# Designing a minibinder against a bacterial Pleckstrin homology domain

The target is a bacterial Pleckstrin homology domain-containing protein from Bacillales.

Target sequence: MSRSVEFTKDMLILHLTGLTSVGALRRRVEIPYTEIIQASVSDFKLSMFQFRVGTSIADVREGRFLIDGHWCFISYENHNDVVVLELRDHEFKQVVFQIENPVETERLIAEHRLEYIKNRGMQQ

Starting binder: DKEEVKKEAIKIFYDFLRDLAKIAKEKGIYDEDDDDFDDDAEEYAYAINAVADALNNYLYRIENQ

Folding the sequences together gives this model.
Amino acid sequence: MSRSVEFTKDMLILHLTGLTSVGALRRRVEIPYTEIIQASVSDFKLSMFQFRVGTSIADVREGRFLIDGHWCFISYENHNDVVVLELRDHEFKQVVFQIENPVETERLIAEHRLEYIKNRGMQQ
Amino acid sequence: DKEEVKKEAIKIFYDFLRDLAKIAKEKGIYDEDDDDFDDDAEEYAYAINAVADALNNYLYRIENQ
């Protein structure tokens, strides 16, 4: 709804729409599969006073947050059961987002990443 | 009661965002085709932070008496 995930041949694209995108001051985050270290589903609580470029009010977090010296992109209205991506070589150390089916999303991320790796190996 | 105040604060904030989005579109700072907002949108980030911080401070006082 306010967030969606698109899988392309070589990357995951997180889309933000409506007021979510306004509050985040960003509409999409592109994440090459090669830059994903780990995908998980967990709680990701962040202080409402965290330094950011975006929105932090009550439990709502949208945008770029400076956490332990690294920029992270966060988009949720509730910090429970969110998708957490650990990244390398990306502008964000982490990308954290709420989505309707987080466990299924995690599975799809792993599946598409594996498919990309297999195709780059140019199977047999 | 505390949860109702929180819901009202969030509603007030989203009403503000809605008005800000209209202004940003009118001024050409927000373009629906861009992946990010214009560089000039940083002033709007400041306004977003200021409004959110004011509401959060109020919520914090309510929760901590």

Nothing here has been measured: all structures and effects on binding are computed predictions.

## Helix 2 and the target's strand

Q: Step 1 makes A52→S in the binder's helix 2, where alanine only grazes target R52, S56 and I57. How does predicted binding respond?

A: It improves, and this variant becomes the working design. The serine hydrogen-bonds to target R52 and to the backbone of target S56. A small hydroxyl probably reaches these polar partners without crowding the strand.

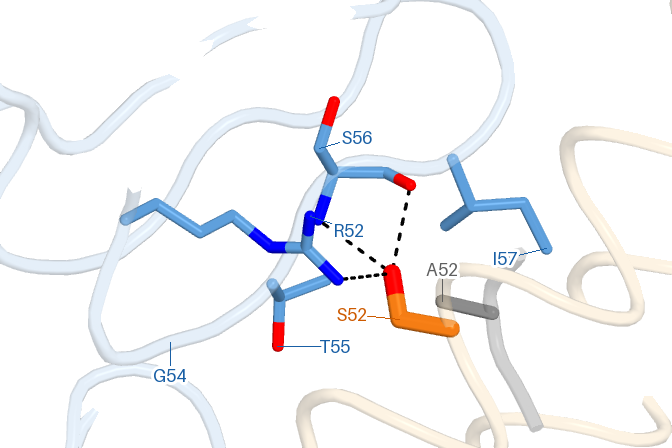
Binder A52→S, with the old side chain in gray, the new one in orange, and target R52, G54, T55, S56 and I57 in blue. Each close-up shows one of several predicted models, with close polar atoms joined by dashes; the text follows the consensus of the predictions, so the two can differ.

Q: Step 2 is D36→E + E42→D + N56→D. Binder D36 brushes target R27, binder E42 has no lasting contact, and binder N56 rests on target M48 and hydrogen-bonds to the backbones of M48 and A58. Would this variant give us a better hit?

A: Yes, an improvement is predicted, and all three substitutions are kept. Binder D56 retains the bond to target A58 and now lies against target I57, while binder E36 and D42 find no steady partners. That points toward position 56, but the effects cannot be separated.

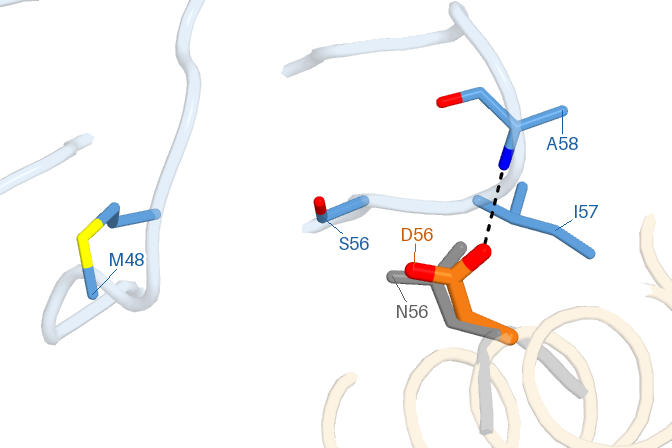
Binder N56→D beside target M48, S56, I57 and A58.

Q: Step 3 tries N49→D. This binder asparagine hydrogen-bonds to the target backbone at R52 and G54. Is the variant modelled to bind more tightly than the working design?

A: No, predicted binding is weaker, so asparagine stays. Aspartate keeps the bond to target G54 and one from its own backbone to target R52, but loses the other bond to the R52 backbone. A likely reason is that an amide can donate a hydrogen bond to a backbone carbonyl, whereas a carboxylate cannot.

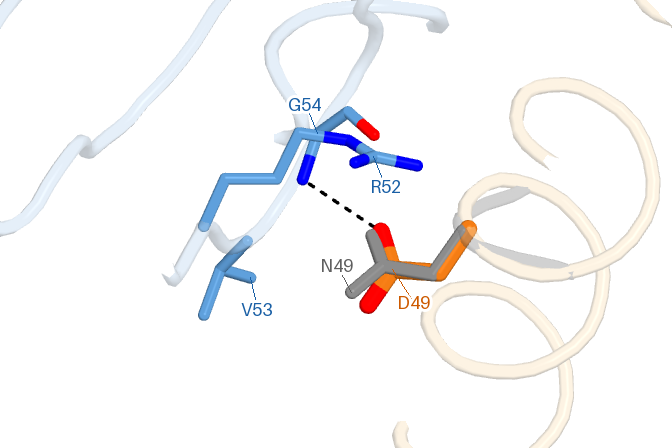
Binder N49→D beside target R52, V53 and G54.

Q: Step 4 combines Y30→E + I48→Q + S52→T. Binder Y30 hydrogen-bonds to target S21 and leans on V22 and R27. Binder I48 sits against target V22, L25 and G54, and binder S52 bonds to the target's S56 backbone. Should this set go into affinity maturation?

A: No, it is predicted to undermine binding severely and is dropped. The binder can no longer be placed reliably, so there are no new contacts to read. Polar replacements around target V22 and L25 may spoil the packing, and threonine may crowd the strand, but no single substitution can be blamed.

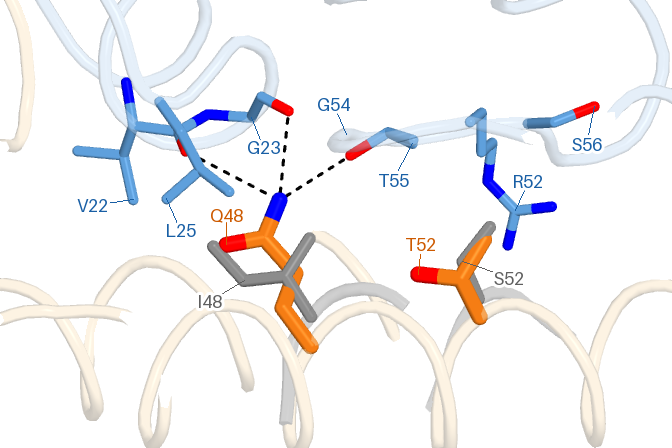
Binder I48→Q + S52→T with target V22, G23, L25, R52, G54, T55 and S56.

Q: Step 5 makes I48→N alone, replacing the binder isoleucine that covers target V22, L25 and G54. Should we expect the binder to improve?

A: No, expect a steep decline, so isoleucine is retained. Asparagine hydrogen-bonds to target T55 and the G54 backbone but gives up the packing. The new bonds apparently cannot pay for uncovering a hydrophobic patch.

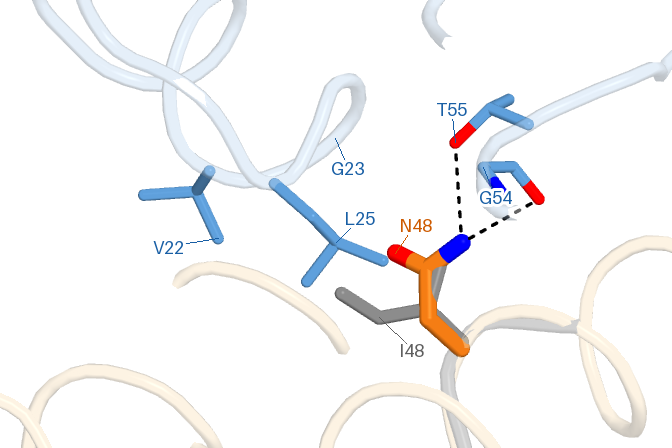
Binder I48→N among target V22, G23, L25, G54 and T55.

## The strand contacts and their flanks

Q: Step 6 is Y14→W + E32→D + D56→N. Binder Y14, in helix 1, rests on target L19, and E32, in the binder's loop, skims target R27. Binder D56 touches target I57 and bonds to the A58 backbone. What is the computed outcome?

A: Predicted binding is impaired, and none of the three is kept. Tryptophan reaches target V60 as well as L19, binder D32 still skims target R27, and binder N56 turns from target I57 back to M48. Together with step 2, this hints that aspartate suits position 56, though neither step isolates it.

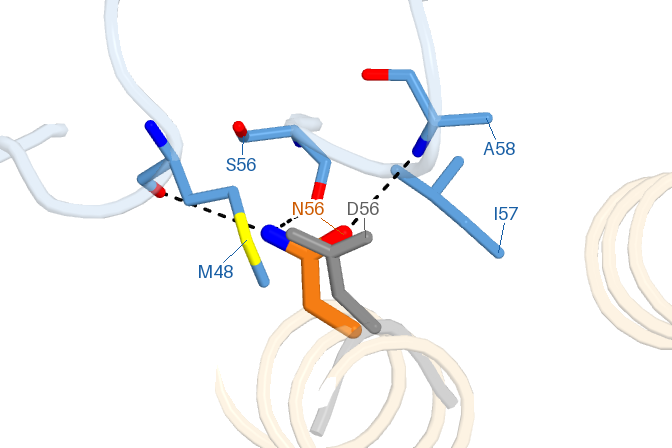
Binder D56→N beside target M48, S56, I57 and A58.

Q: Step 7 tries S52→E, replacing the binder serine that bonds to the backbone of target S56. Would it pay to swap the working design for this variant?

A: No, the prediction is a major setback, and serine stays. No trustworthy bound arrangement emerges. Plausibly, a long, charged side chain cannot fit where helix 2 runs so close to the target's strand.

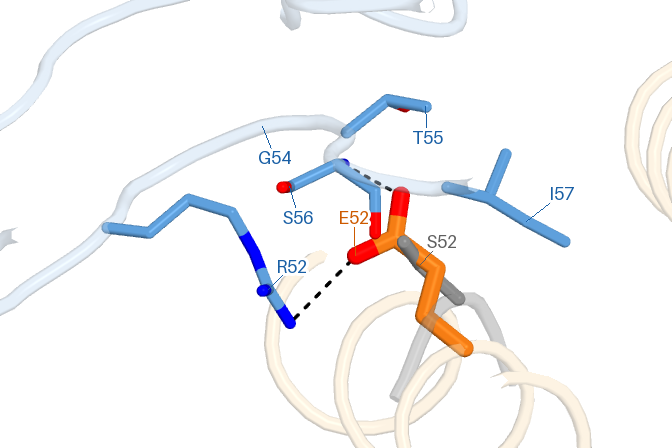
Binder S52→E with target R52, G54, T55, S56 and I57.

Q: Step 8 makes E32→Q in the binder's loop, where glutamate has only a glancing contact with target R27. Does modelled binding tighten?

A: No, it is essentially unchanged, and the working design stands. Glutamine hydrogen-bonds to target R27 through its own backbone. Such a bond needs no particular side chain, which may be why removing the charge matters little.

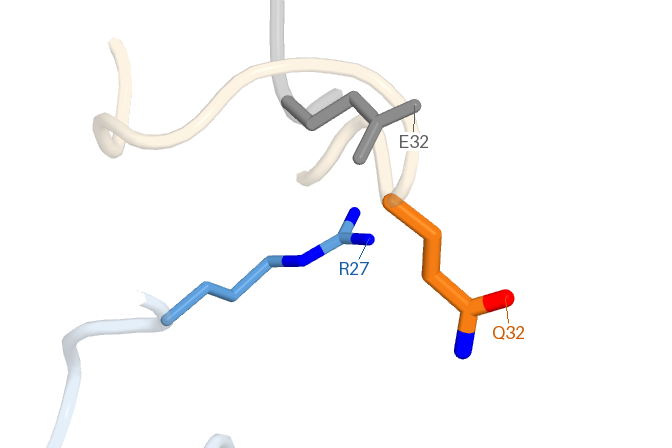
Binder E32→Q near target R27, with the old binder overlaid on the new pose.

Q: Step 9 is N49→Y, at the binder asparagine that bonds to the backbones of target R52 and G54. Does it belong in an affinity-maturation round?

A: No, it seems to weaken predicted binding greatly and is left out. Tyrosine hardly meets target R52 and G54. Binder I48 also loses touch with target G54, and binder S52 loses its bond to target S56. The bulky ring probably pushes this stretch of helix away from the strand.

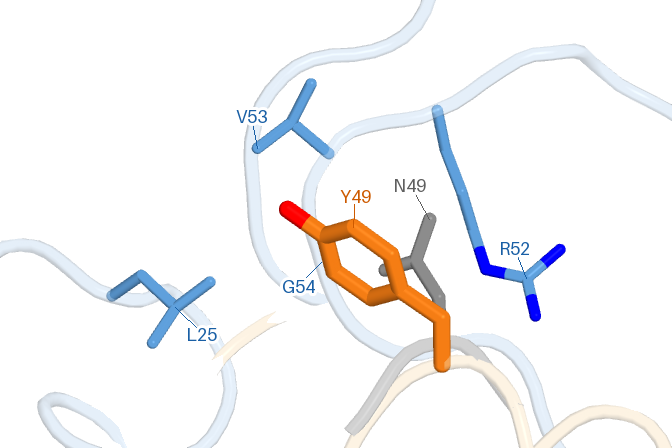
Binder N49→Y beside target L25, R52, V53 and G54.

Q: Step 10 pairs F13→V + N49→D. Binder F13, in helix 1, lies across target T55 and I57, while binder N49 holds the target backbone at R52 and G54. If we introduce both, is a gain expected?

A: No, expect a large decline, and both are discarded. Valine reaches only target I57. Aspartate forms a salt bridge with target R52 but again loses a bond to its backbone, and binder S52 and L55 lose their strand contacts. Since N49→D alone does less harm, removing the aromatic ring probably adds to the damage.

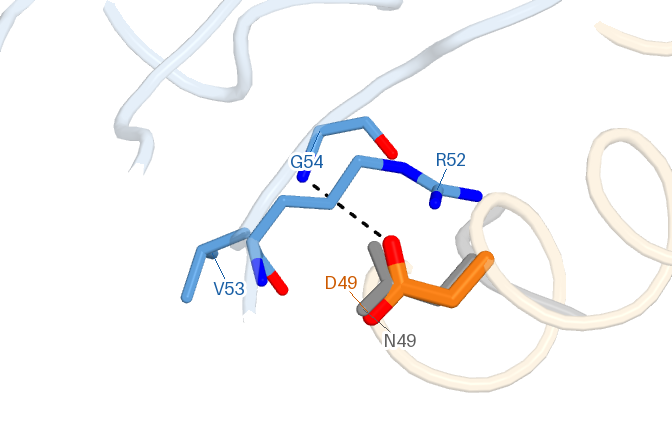
Binder N49→D with target R52, V53 and G54.

## The edges of the interface

Q: Step 11 makes A24→M in the binder's helix 1, where alanine has no consistent contact with the target. How would you describe the effect on predicted binding?

A: It improves greatly, and methionine joins the working design. The new side chain only brushes target V22 and L25. The binder's loop contacts also shift: F37 gains target S21 and R27, E36 gains target R28, and Y30 loses target S21 and R27. Methionine may fill space beside the hydrophobic patch and help seat the loop, but its own light contacts do not explain so large a gain.

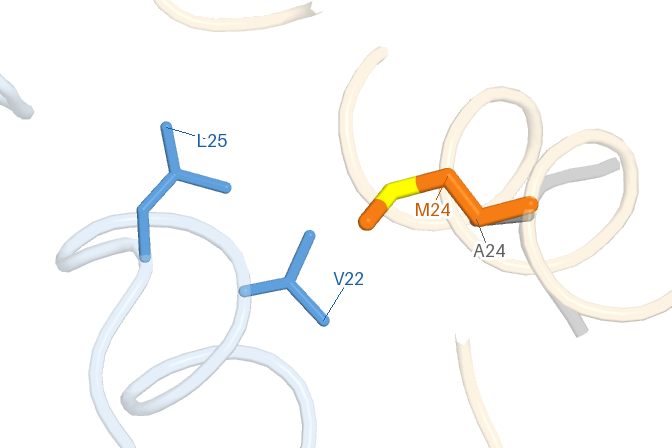
Binder A24→M near target V22 and L25.

Q: Step 12 tries D40→E, at a position in the binder's helix 2 with no steady target partner. Would switching to this variant improve our hit?

A: No, it is predicted to be a lateral move and is not adopted. Glutamate finds no partner either, although binder L59 gains contact with target I57. Keeping the same charge away from the target probably changes little.

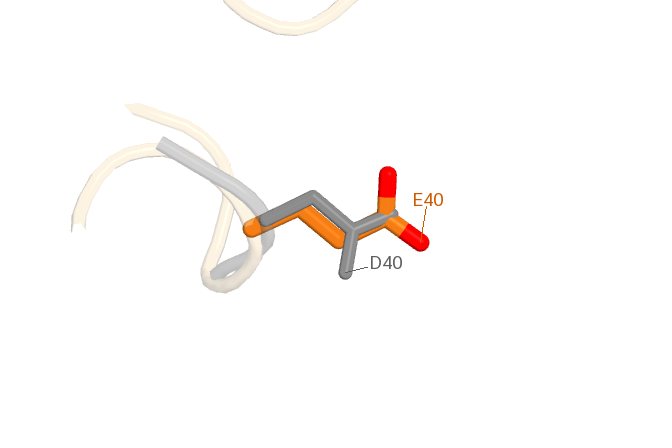
Binder D40→E, with no target residue near enough to be drawn.

Q: Step 13 is Y14→R, replacing the binder tyrosine that rests on target L19. Is binding predicted to be tighter than in the working design?

A: No, it is about the same, so tyrosine remains. Arginine also lies against target L19, presumably through the hydrocarbon part of its side chain. This contact does not seem to need a ring.

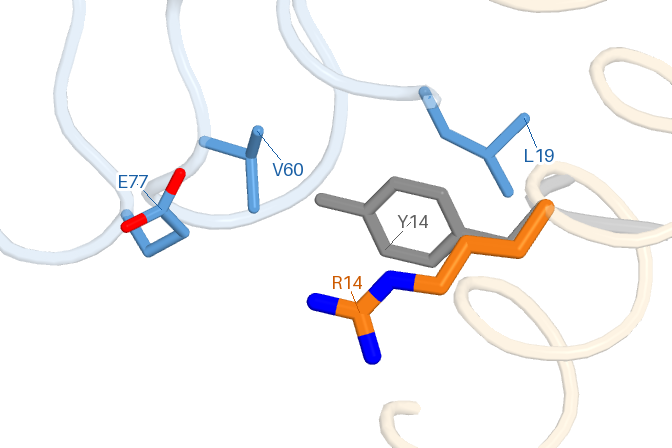
Binder Y14→R with target L19, V60 and E77.

Q: Step 14 makes D19→G in the binder's helix 1, where aspartate makes no lasting target contact. Should it be carried into affinity maturation?

A: It is optional, as predicted binding seems unaffected, and the working design keeps aspartate. Glycine has no steady contact either, and a new salt bridge between binder E36 and target R26 brings no evident benefit. Glycine generally destabilizes helices, so there is little reason to add it.

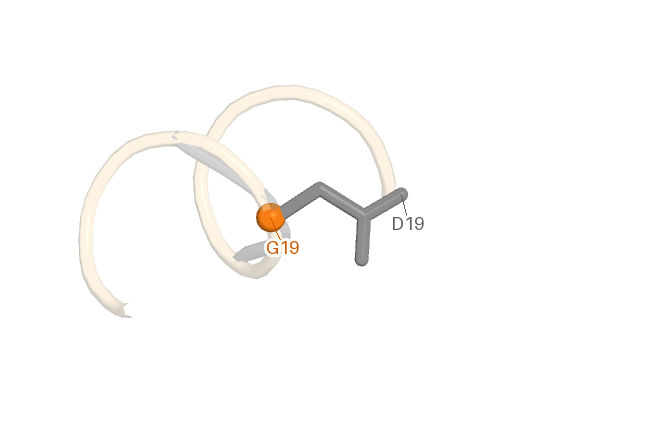
Binder D19→G, with no target residue close enough to show.

## Around target T55

Q: Step 15 tries S52→I. In the working design, this binder serine hydrogen-bonds to target R52 and the S56 backbone. Should we expect a better binder?

A: No, expect a decline, so serine is kept. Isoleucine presses against target T55 and S56 but has no hydroxyl for those bonds, and binder I48 loses contact with target G54. Across the variants at binder position 52, the likeliest preference is for a side chain that is both small and able to hydrogen-bond.

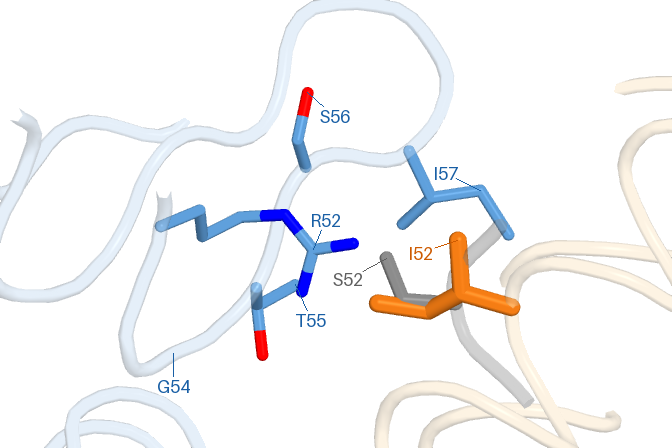
Binder S52→I beside target R52, G54, T55, S56 and I57.

Q: Step 16 pairs F13→Y + E32→D. Binder F13 covers target T55 and I57, and binder E32 now bonds to target R27 through its own backbone. What happens to computed binding?

A: It improves, and both substitutions are kept. Tyrosine preserves the ring's packing and adds a hydrogen bond to target T55, while aspartate maintains the backbone bond to target R27. The added hydroxyl is a plausible cause, but neither substitution is tested alone.

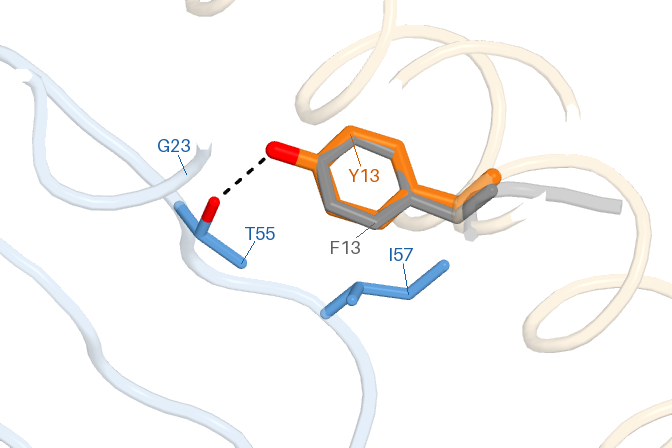
Binder F13→Y beside target G23, T55 and I57.

## What the target wants from a binder

The best design overall carries F13→Y + A24→M + E32→D + D36→E + E42→D + A52→S + N56→D and is predicted to bind far better than the starting binder.

Final binder: DKEEVKKEAIKIYYDFLRDLAKIMKEKGIYDDDDDEFDDDADEYAYAINAVSDALDNYLYRIENQ

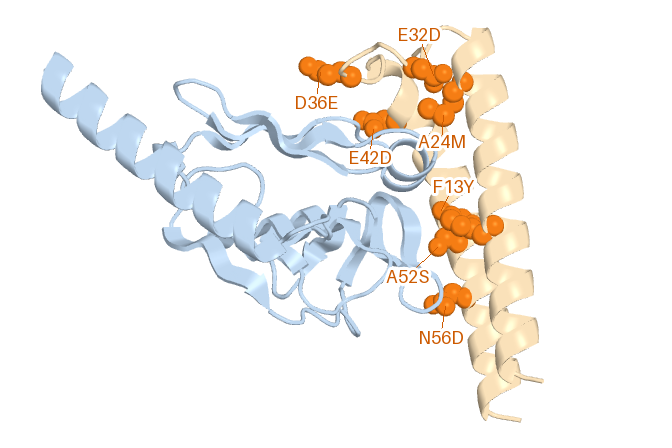
The whole final complex, with the target in pale blue, the binder in pale orange and side chains that differ from the start as orange spheres.

The predictions favor a helix 2 that fits closely along the target's strand from R52 to I57. On the binder, this means a hydrophobic isoleucine at 48 against target L25 and G54, an asparagine at 49 bonding to the target backbone, and a small serine at 52 reaching the backbone of target S56. Aspartate at binder position 56 also appears favorable, though only in combined substitutions.

In helix 1, they favor an aromatic ring at 13 over target T55 and I57, possibly best as tyrosine, and methionine at 24 beside target V22 and L25. In the final model, binder F37 spans target S21, V22 and L25 to R27, and binder D35, D42 and D53 form salt bridges with target R28, R64 and R52, respectively. None of these four binder positions is tested individually.

The predictions argue against a polar side chain at binder position 48, an acid or a bulky ring at 49, a large or charged residue at 52, and probably a small one at 13. The single substitutions tried at 14, 19, 32 and 40 make little difference. New polar contacts seem to help most when they leave the existing packing and backbone bonds intact.